# Reading the interface between a nanobody and a DUF2513 protein

The starting design is a nanobody (VHH) modelled against a DUF2513 domain-containing protein from Parolsenella catena.

Target sequence: MKRDLDLVRMILLEAEEADGRLDLSRFVDASHSLDLLGFHAAMMADAGLVDAEVGHAMGGRCSSVTVNRLTWAGEDYLDAIRSDTVWQRVKAAMRDTVGDTALSVVKEAGLALSLSLIKAKLGV

Starting nanobody: QVQLVESGGGLVQAGGSLRLSCAASGSISSAYRVGWYRQAPGKQRELVAAIYSPGFITYADSVKGRFTLSRDNAKNTVYLQMNSLKPEDTAVYYCNVRRDENYWGQGTQVTVSS

The predicted pose of the binder on its target:
């Protein structure tokens, strides 16, 4: 399974907004399996973005996925790409430059664009 | 600021249908989330259906197969088609648009009689 940065951002936004733990099974649909959601939650936990619990059935299929909370690093990452305007511009820049990009590069691009937008708002 | 105005609520018999509309004063095409929540008396507000960027759609288990969420970006309008309504669907339905901030409508009452 390939990392989907839109899905990562969605999980962060939904988990931050949730009152308590977020059960990712509610996001299962024809295009997004529980295995896909579990894969992302596990990678996000490995990257230090979230505290998550991923359960597996016998045979290795994902049986449950819960995001308990965002970590400090998860909030920092989300802050860099929280704005829909910033996120769309980051994605456009990534398509024009490279296919897949490390989270650290995505974060830096988001921060740079956010600063540019703040400067424009302030007239500098 | 995005202003949201819901319409289409009302009283309907079980098994009937309603179509809710939510007109937004600004563009919804770039919103992270557009959809509908509902709140029954004495209960917490719950997600009914939402479209997430880039077109990822969710439905509450209790409405899957009965409700259909759609949007018309040219009209900045979000729709909820509600079929096979049950008394359990009785609630105030709120339109939601999430961009940089969360925007909520005032709500429209849906009452399903047995």
């Amino acid at each position: 399974m390939k990392r989907d940065l839109d899905l990562v951002r969605m999980i962060l936004l939904e988990a931050e907004e949730a009152d308590g733990r977020l059960d990712l099974s509610r996001f299962v649909d024809a295009s997004h399996s529980l295995d896909l959601l579990g894969f992302h939650a596990a990678m996000m936990a490995d990257a230090g973005l979230v505290d998550a619990e991923v359960g597996h059935a016998m045979g290795g299929r994902c049986s449950s996925v819960t995001v308990n909370r965002l970590t400090w690093a998860g909030e920092d990452y989300l802050d860099a790409i929280r704005s829909d305007t910033v996120w769309q511009r980051v994605k456009a820049a990534m398509r024009d430059t490279v296919g897949d990009t490390a989270l650290s590069v995505v974060k830096e691009a988001g921060l740079a664009l956010s600063l540019s937008l703040i400067k424009a708002k302030l007239g500098v | 600021q995005v202003q949201l105005v819901e319409s289409g609520g009302g009283l309907v018999q079980a098994g009937g249908s309603l179509r809710l509309s939510c007109a937004a004063s600004g563009s919804i095409s770039s919103a992270y989330r557009v959809g509908w929540y509902r709140q029954a008396p004495g209960k917490q507000r719950e997600l009914v259906a939402a479209i997430y960027s880039p077109g990822f759609i969710t439905y509450a288990d209790s409405v899957k197969g009965r409700f259909t969420l759609s949007r018309d970006n040219a009209k900045n309008t979000v729709y909820l088609q509600m079929n096979s309504l049950k008394p359990e669907d009785t609630a105030v339905y709120y339109c939601n648009v999430r961009r940089d901030e969360n925007y909520w409508g005032q709500g429209t009452q849906v009452t399903v009689s047995s």

All structures and binding outcomes here are computed, and none has been measured. Residues are numbered sequentially along each chain, without an antibody scheme.

The nanobody sits on a mostly helical surface. Y32 of CDR1 lies against target M10 and L13, with hydrogen bonds that include one to E14, and its neighbour R33 forms salt bridges with target E14 and E17. In CDR2, Y52, P54, F56 and T58 cover a stretch of the target that takes in D6, M10, F27 and the loop residues D29 and H32. From CDR3, R98 and N102 reach target E17, while D100 meets target S83 and D84.

Each mutant is built on, and compared with, the best design so far, which I call the parent sequence.

## 1. F56I+R99I

The interface after F56I+R99I is predicted to be more stable. In CDR2, isoleucine keeps the phenylalanine's packing on target M10, F27 and H32 but lets go of D29, which now hydrogen-bonds to the backbone of binder I57. In CDR3, I99 rests against target D84, which the arginine only grazed. Binder P54 also picks up target L7. A more compact side chain at 56 may let CDR2 settle, but the substitutions arrive together, so neither can take the credit. Both enter the parent sequence.

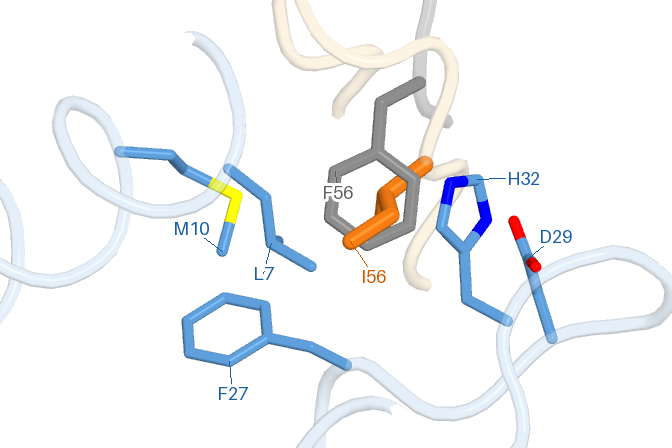
F56I among target L7, M10, F27, D29 and H32, with the old side chain gray, the new one orange and target residues blue. Dashes in these pictures mark polar contacts in a single prediction; only those that persist from model to model count as bonds in the text.

## 2. R33N+Y52F

With R33N+Y52F, predicted affinity is greatly diminished, and no reliable bound arrangement emerges. Asparagine lacks the charge and reach with which R33 engages target E14 and E17, whereas phenylalanine keeps the ring that Y52 lays on M10, E14 and F27. Chemistry makes the lost arginine the likelier cause, though this pair cannot establish that.

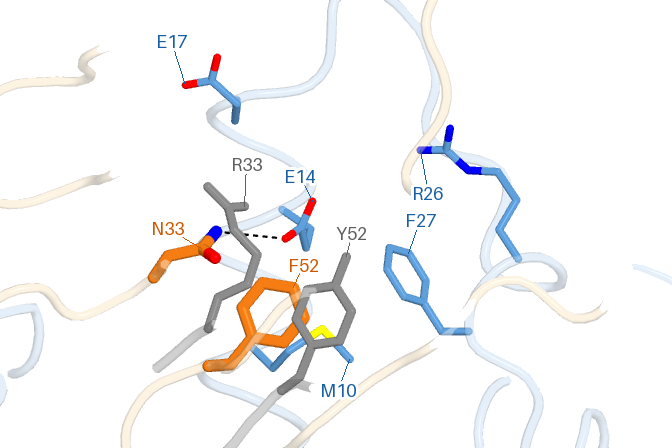
R33N and Y52F with target M10, E14, E17, R26 and F27.

## 3. Y32I

For the Y32I mutant, computed affinity stays about level. Isoleucine still packs on target M10 and L13 but gives up the tyrosine's hydrogen bonds to E14 and the M10 backbone. New hydrogen bonds, from binder Y52 to target R26 and from binder R98 to the backbone of target L13, may compensate. The parent sequence keeps its tyrosine.

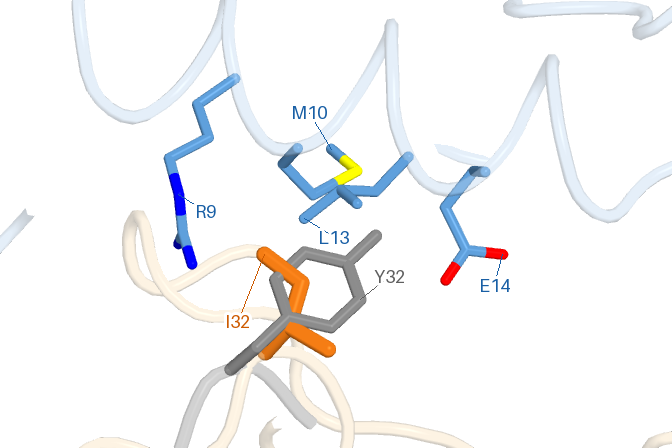
Y32I beside target R9, M10, L13 and E14.

## 4. Y32I+I56Y

Y32I+I56Y is predicted to weaken binding severely, leaving no dependable model of the complex. Because Y32I alone is tolerated, suspicion falls on I56Y or on the combination. Phenylalanine fits at 56 in the starting design, so a ring as such is acceptable. The added hydroxyl may be too long or too polar for the space by target M10, F27 and H32.

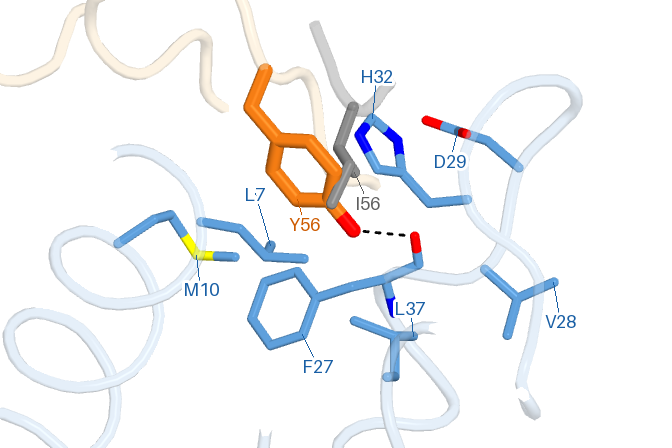
I56Y among target L7, M10, F27, D29 and H32.

## 5. R98L

The calculations indicate that R98L strongly disfavors complex formation, and they cannot place the nanobody with any certainty. R98 in CDR3 forms a salt bridge with target E17, which a shorter, uncharged leucine cannot replace. That pairing seems to matter much more than any repulsion between the arginine and nearby target R82.

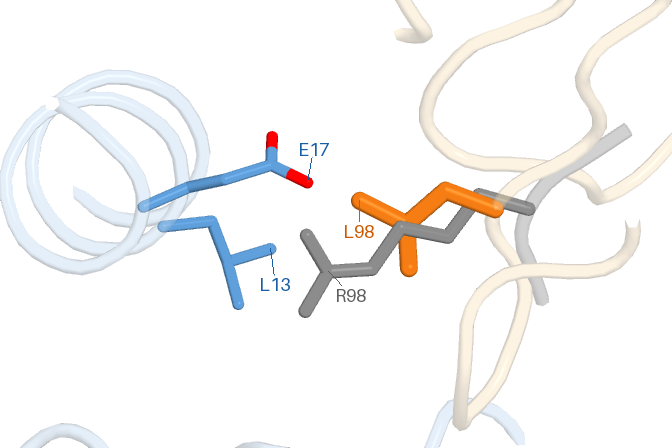
R98L beside target L13 and E17.

## 6. E101G

After E101G, the modelled interface is more stable. Neither glutamate nor glycine at this CDR3 position makes a lasting contact with the target, so the effect is presumably indirect. Next door, binder D100 gains hydrogen bonds to target S83 and D84, although binder S30 and I99 lose their hydrogen bond and packing, respectively, with D84. Glycine may free the loop to adjust, and shedding a negative charge may help against this acidic surface. The substitution joins the parent sequence.

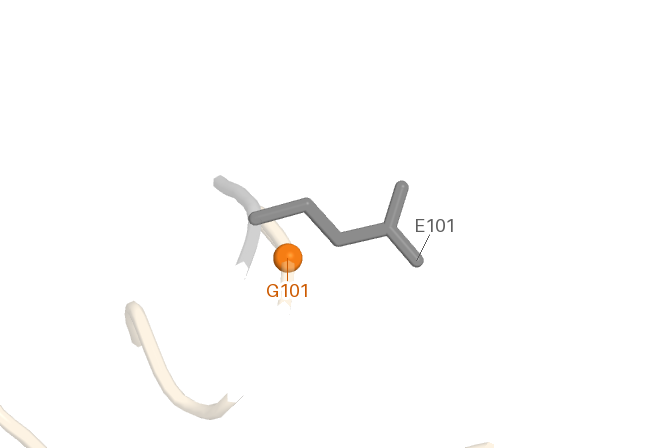
E101G, with no target residue close enough to be drawn.

## 7. R33H

R33H leaves the expected affinity much diminished. Histidine touches and hydrogen-bonds to target E14, but the arginine's salt bridges to E14 and E17 are gone. Binder Y32 also loses its packing on target M10 and its hydrogen bond to E14. A short, mostly neutral ring is apparently a poor substitute for a long cation here, which fits the R33N+Y52F result.

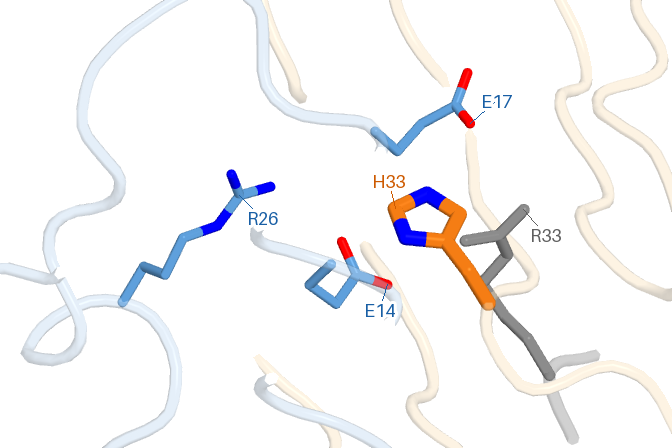
R33H beside target E14, E17 and R26.

## 8. Y32N+I57Y

For the Y32N+I57Y mutant, predicted affinity falls. The nanobody shifts on the target: N32 leaves M10 and E14, keeps L13 and hydrogen-bonds to the backbone of R82. In CDR2, Y57 only brushes target D29, where I57 made a backbone hydrogen bond, and binder Y52 comes off target F27. New polar contacts seem not to repay the lost hydrophobic packing, but I cannot apportion the cost between the substitutions.

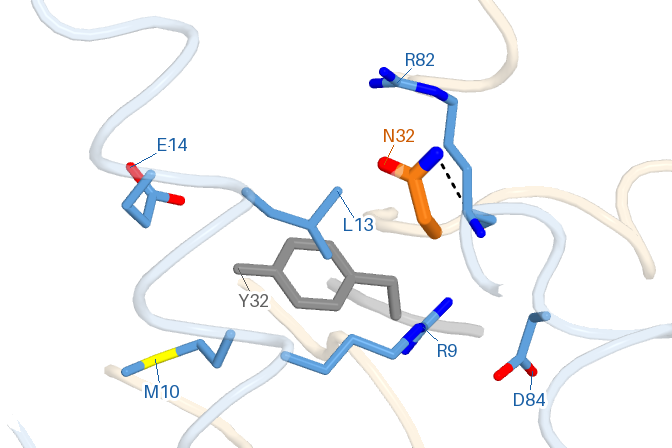
Y32N with target M10, L13, E14, R82 and D84.

## 9. S30A

S30A is predicted to strengthen binding. This CDR1 residue packs on target Q88 as either serine or alanine, and the serine's hydrogen bond to target D84 has already gone with E101G, so its hydroxyl may be dispensable. The visible gain lies over in CDR2, where S53 now hydrogen-bonds to target D6, though the contacts do not show how that comes about. A30 is carried into the parent sequence.

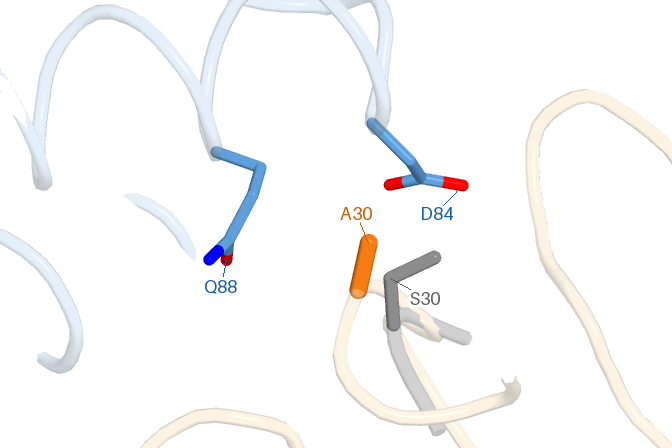
S30A beside target D84 and Q88.

## 10. Y32V+Y52W

In the calculations, Y32V+Y52W heavily disfavors the complex. Valine keeps target M10 and L13 without the hydrogen bond to E14, and tryptophan covers the same M10, E14 and F27 as Y52. The rest of CDR2 suffers: S53 and P54 lose target D6, and I56 loses target M10. The bulky indole may displace the loop, or valine may be too small, and neither is tested alone.

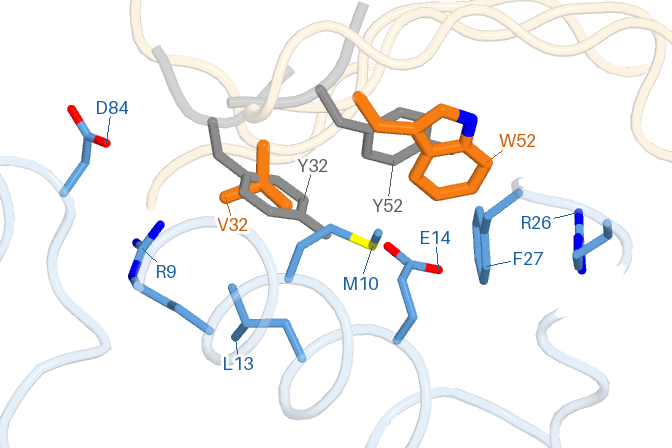
Y32V and Y52W with target M10, L13, E14, R26 and F27.

## 11. S53A

The interface after S53A is predicted to be less stable. Without the hydroxyl, this CDR2 residue loses its hydrogen bond to target D6 and has no lasting contact left. Nothing else changes appreciably, which is fairly clean evidence that the bond contributes in the model.

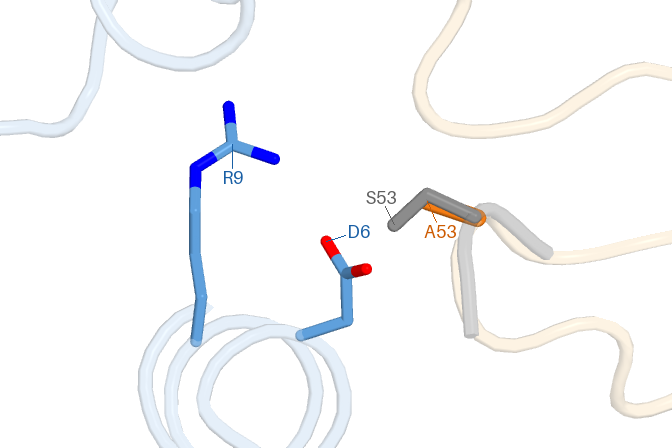
S53A beside target D6 and R9.

## 12. Y52D+G55D

Computed affinity is sharply diminished by Y52D+G55D, and no convincing binding mode is found. Aspartate at 52 removes the ring from target M10 and F27 and would put a negative charge beside E14. G55 only skims target D29 and H32, but an aspartate there could repel D29 or strain the CDR2 turn. Either substitution could be responsible.

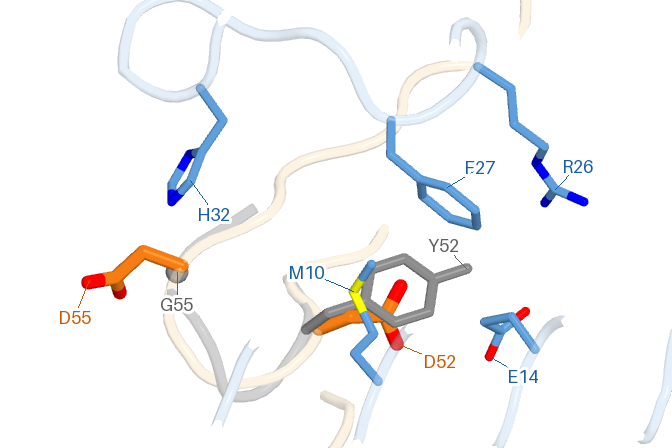
Y52D and G55D laid onto the parent sequence's pose, with target M10, E14, R26, F27 and H32.

## 13. P54L

For P54L, the expected affinity drops. Leucine packs on the same target residues as proline, namely D6, L7 and M10. However, the hydrogen bonds from binder S53 to target D6 and from binder I57 to target D29 disappear, and others gained elsewhere do not appear to compensate. Proline probably helps by holding CDR2 in shape as well as by packing.

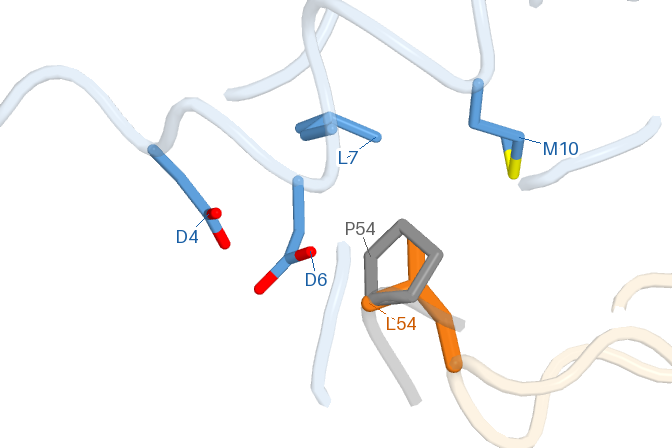
P54L against target D4, D6, L7 and M10.

## 14. S53T+I57D

S53T+I57D is expected to weaken binding greatly. The nanobody moves, with T53 merely resting on target D6 and hydrogen-bonding to Q88 instead. D57 loses the backbone hydrogen bond to target D29, and binder Y32 slides off target M10 and E14 toward R82. Repulsion between D57 and target D29 is a plausible trigger, but the threonine's extra methyl group could also contribute.

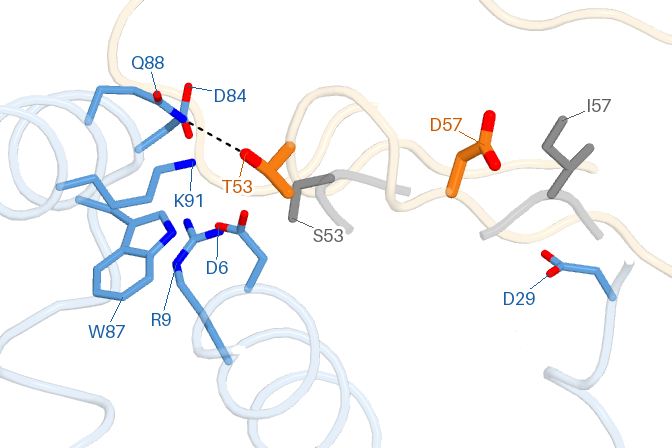
S53T and I57D with target D6, R9, D29, D84 and Q88.

## 15. I56A

The calculations have I56A strongly disfavoring complex formation. Isoleucine sits firmly against target M10, F27 and H32, while alanine hardly reaches them. Taken with the phenylalanine and tyrosine designs, this suggests that position 56 needs enough nonpolar bulk to fill the space, within limits of size or polarity.

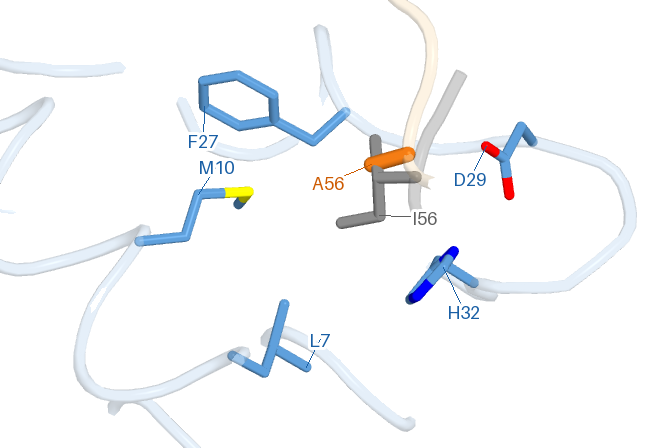
I56A among target L7, M10, F27, D29 and H32.

## 16. Y32K

With Y32K the interface is predicted to be far less stable, and no trustworthy complex is obtained. Lysine might seem a natural partner for target E14, but the tyrosine it replaces also lies on M10 and L13. Burying a charge against those hydrophobic side chains is probably costly.

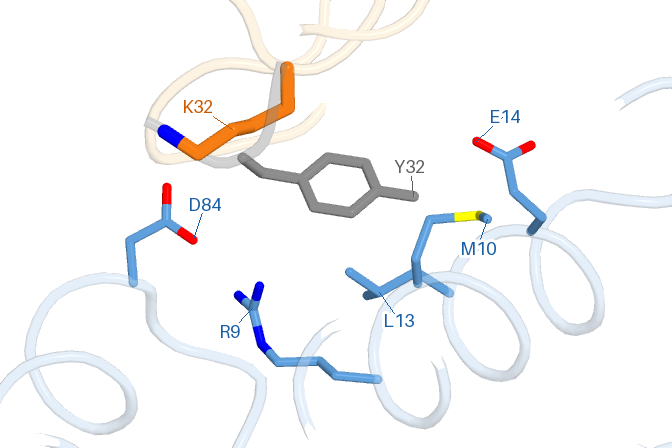
Y32K beside target R9, M10, L13, E14 and D84.

## 17. P54A+I57V

Modelled affinity is diminished with P54A+I57V. Alanine still touches target D6, L7 and M10, and valine keeps the backbone hydrogen bond to D29. Yet binder S53 loses its bond to target D6, and binder T58 trades packing on target F27 for a hydrogen bond to the R26 backbone. The echo of P54L points toward the missing proline, although I57V may share the blame.

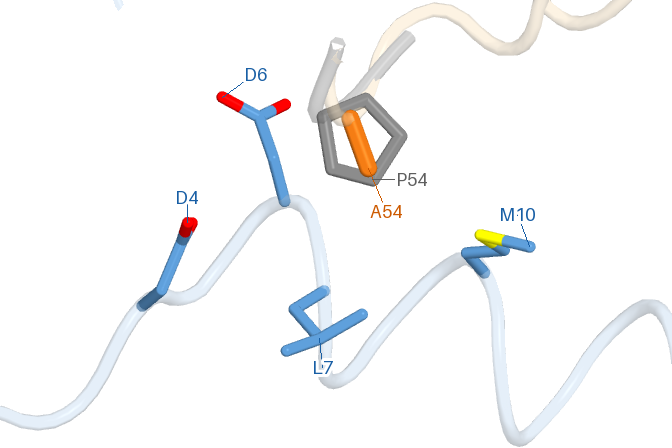
P54A against target D4, D6, L7 and M10.

## 18. Y32F

For Y32F, predicted affinity falls steeply. The ring stays on target M10 and L13 and touches E14, but can no longer hydrogen-bond to it. Binder S53 also loses target D6, and binder P54 loses target L7. The hydroxyl cannot be the whole story, since isoleucine lacks it too and is tolerated in an earlier parent sequence. Side-chain shape or the intervening substitutions may matter, and the contacts do not settle which.

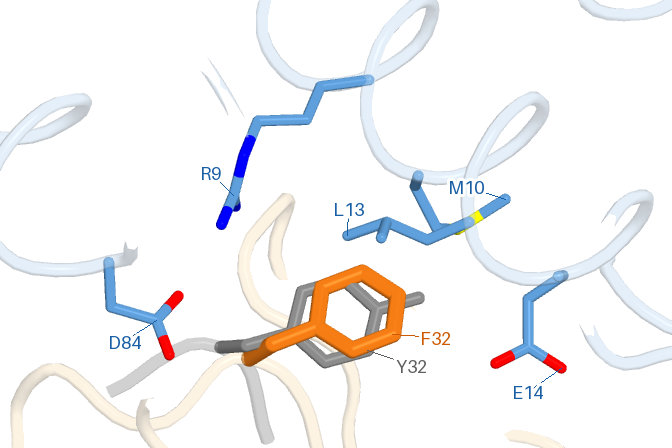
Y32F beside target R9, M10, L13, E14 and D84.

## 19. I99L

I99L leaves predicted binding essentially unchanged. Both isomers make only glancing contact with target D84, so this CDR3 position seems to have little reason to prefer one. The parent sequence keeps I99.

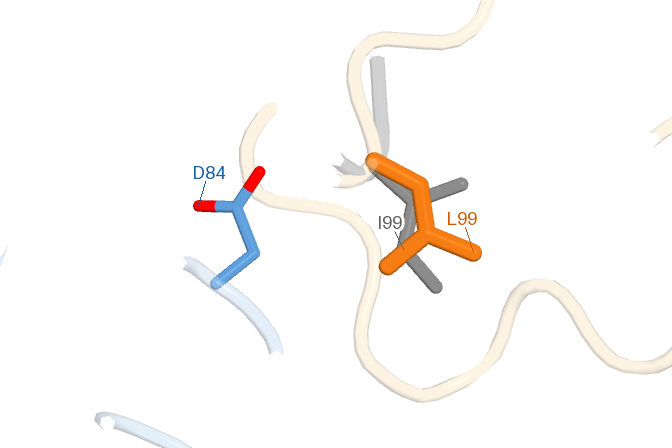
I99L beside target D84.

## What this target wants from a binder

The best design is the mutant from step 9, carrying S30A+F56I+R99I+E101G. Its interface is modelled with confidence, and it is predicted to bind far better than the starting design.

Final nanobody: QVQLVESGGGLVQAGGSLRLSCAASGSISAAYRVGWYRQAPGKQRELVAAIYSPGIITYADSVKGRFTLSRDNAKNTVYLQMNSLKPEDTAVYYCNVRIDGNYWGQGTQVTVSS

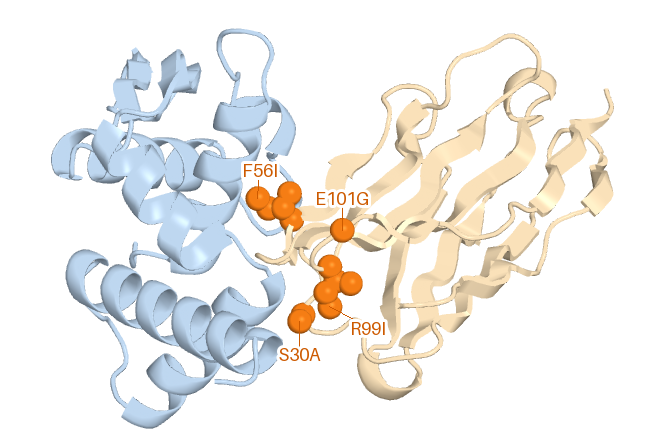
The whole final complex, with the target pale blue, the nanobody pale orange and the side chains that differ from the start as orange spheres.

The predictions favor close hydrophobic cover over target L7, M10, L13 and F27. On the binder, that means a substantial nonpolar side chain such as isoleucine at 56, proline at 54, and tyrosines at 32 and 52. Isoleucine is the only replacement tolerated at 32, and only an earlier background supports it. Position 52 is never changed alone, so its requirements are less certain.

Around that patch, the predictions favor partners for the target's acidic residues. Binder R98 pairs with E17, S53 and Y32 hydrogen-bond to D6 and E14, and the I57 backbone meets D29. Arginine is also preferred at 33, although its salt bridges with target E14 and E17 are not among the final model's steady contacts. At the edge, binder D100 hydrogen-bonds along target S83 to T85. Small residues do well at 30 and 101, and either isoleucine or leucine serves at 99.

The models argue against removing either arginine, putting lysine or phenylalanine at 32, shrinking 56 to alanine, or disturbing S53 and P54. Paired substitutions add weaker warnings against tyrosine at 56, tryptophan at 52, and new aspartates in CDR2 near target E14 and D29.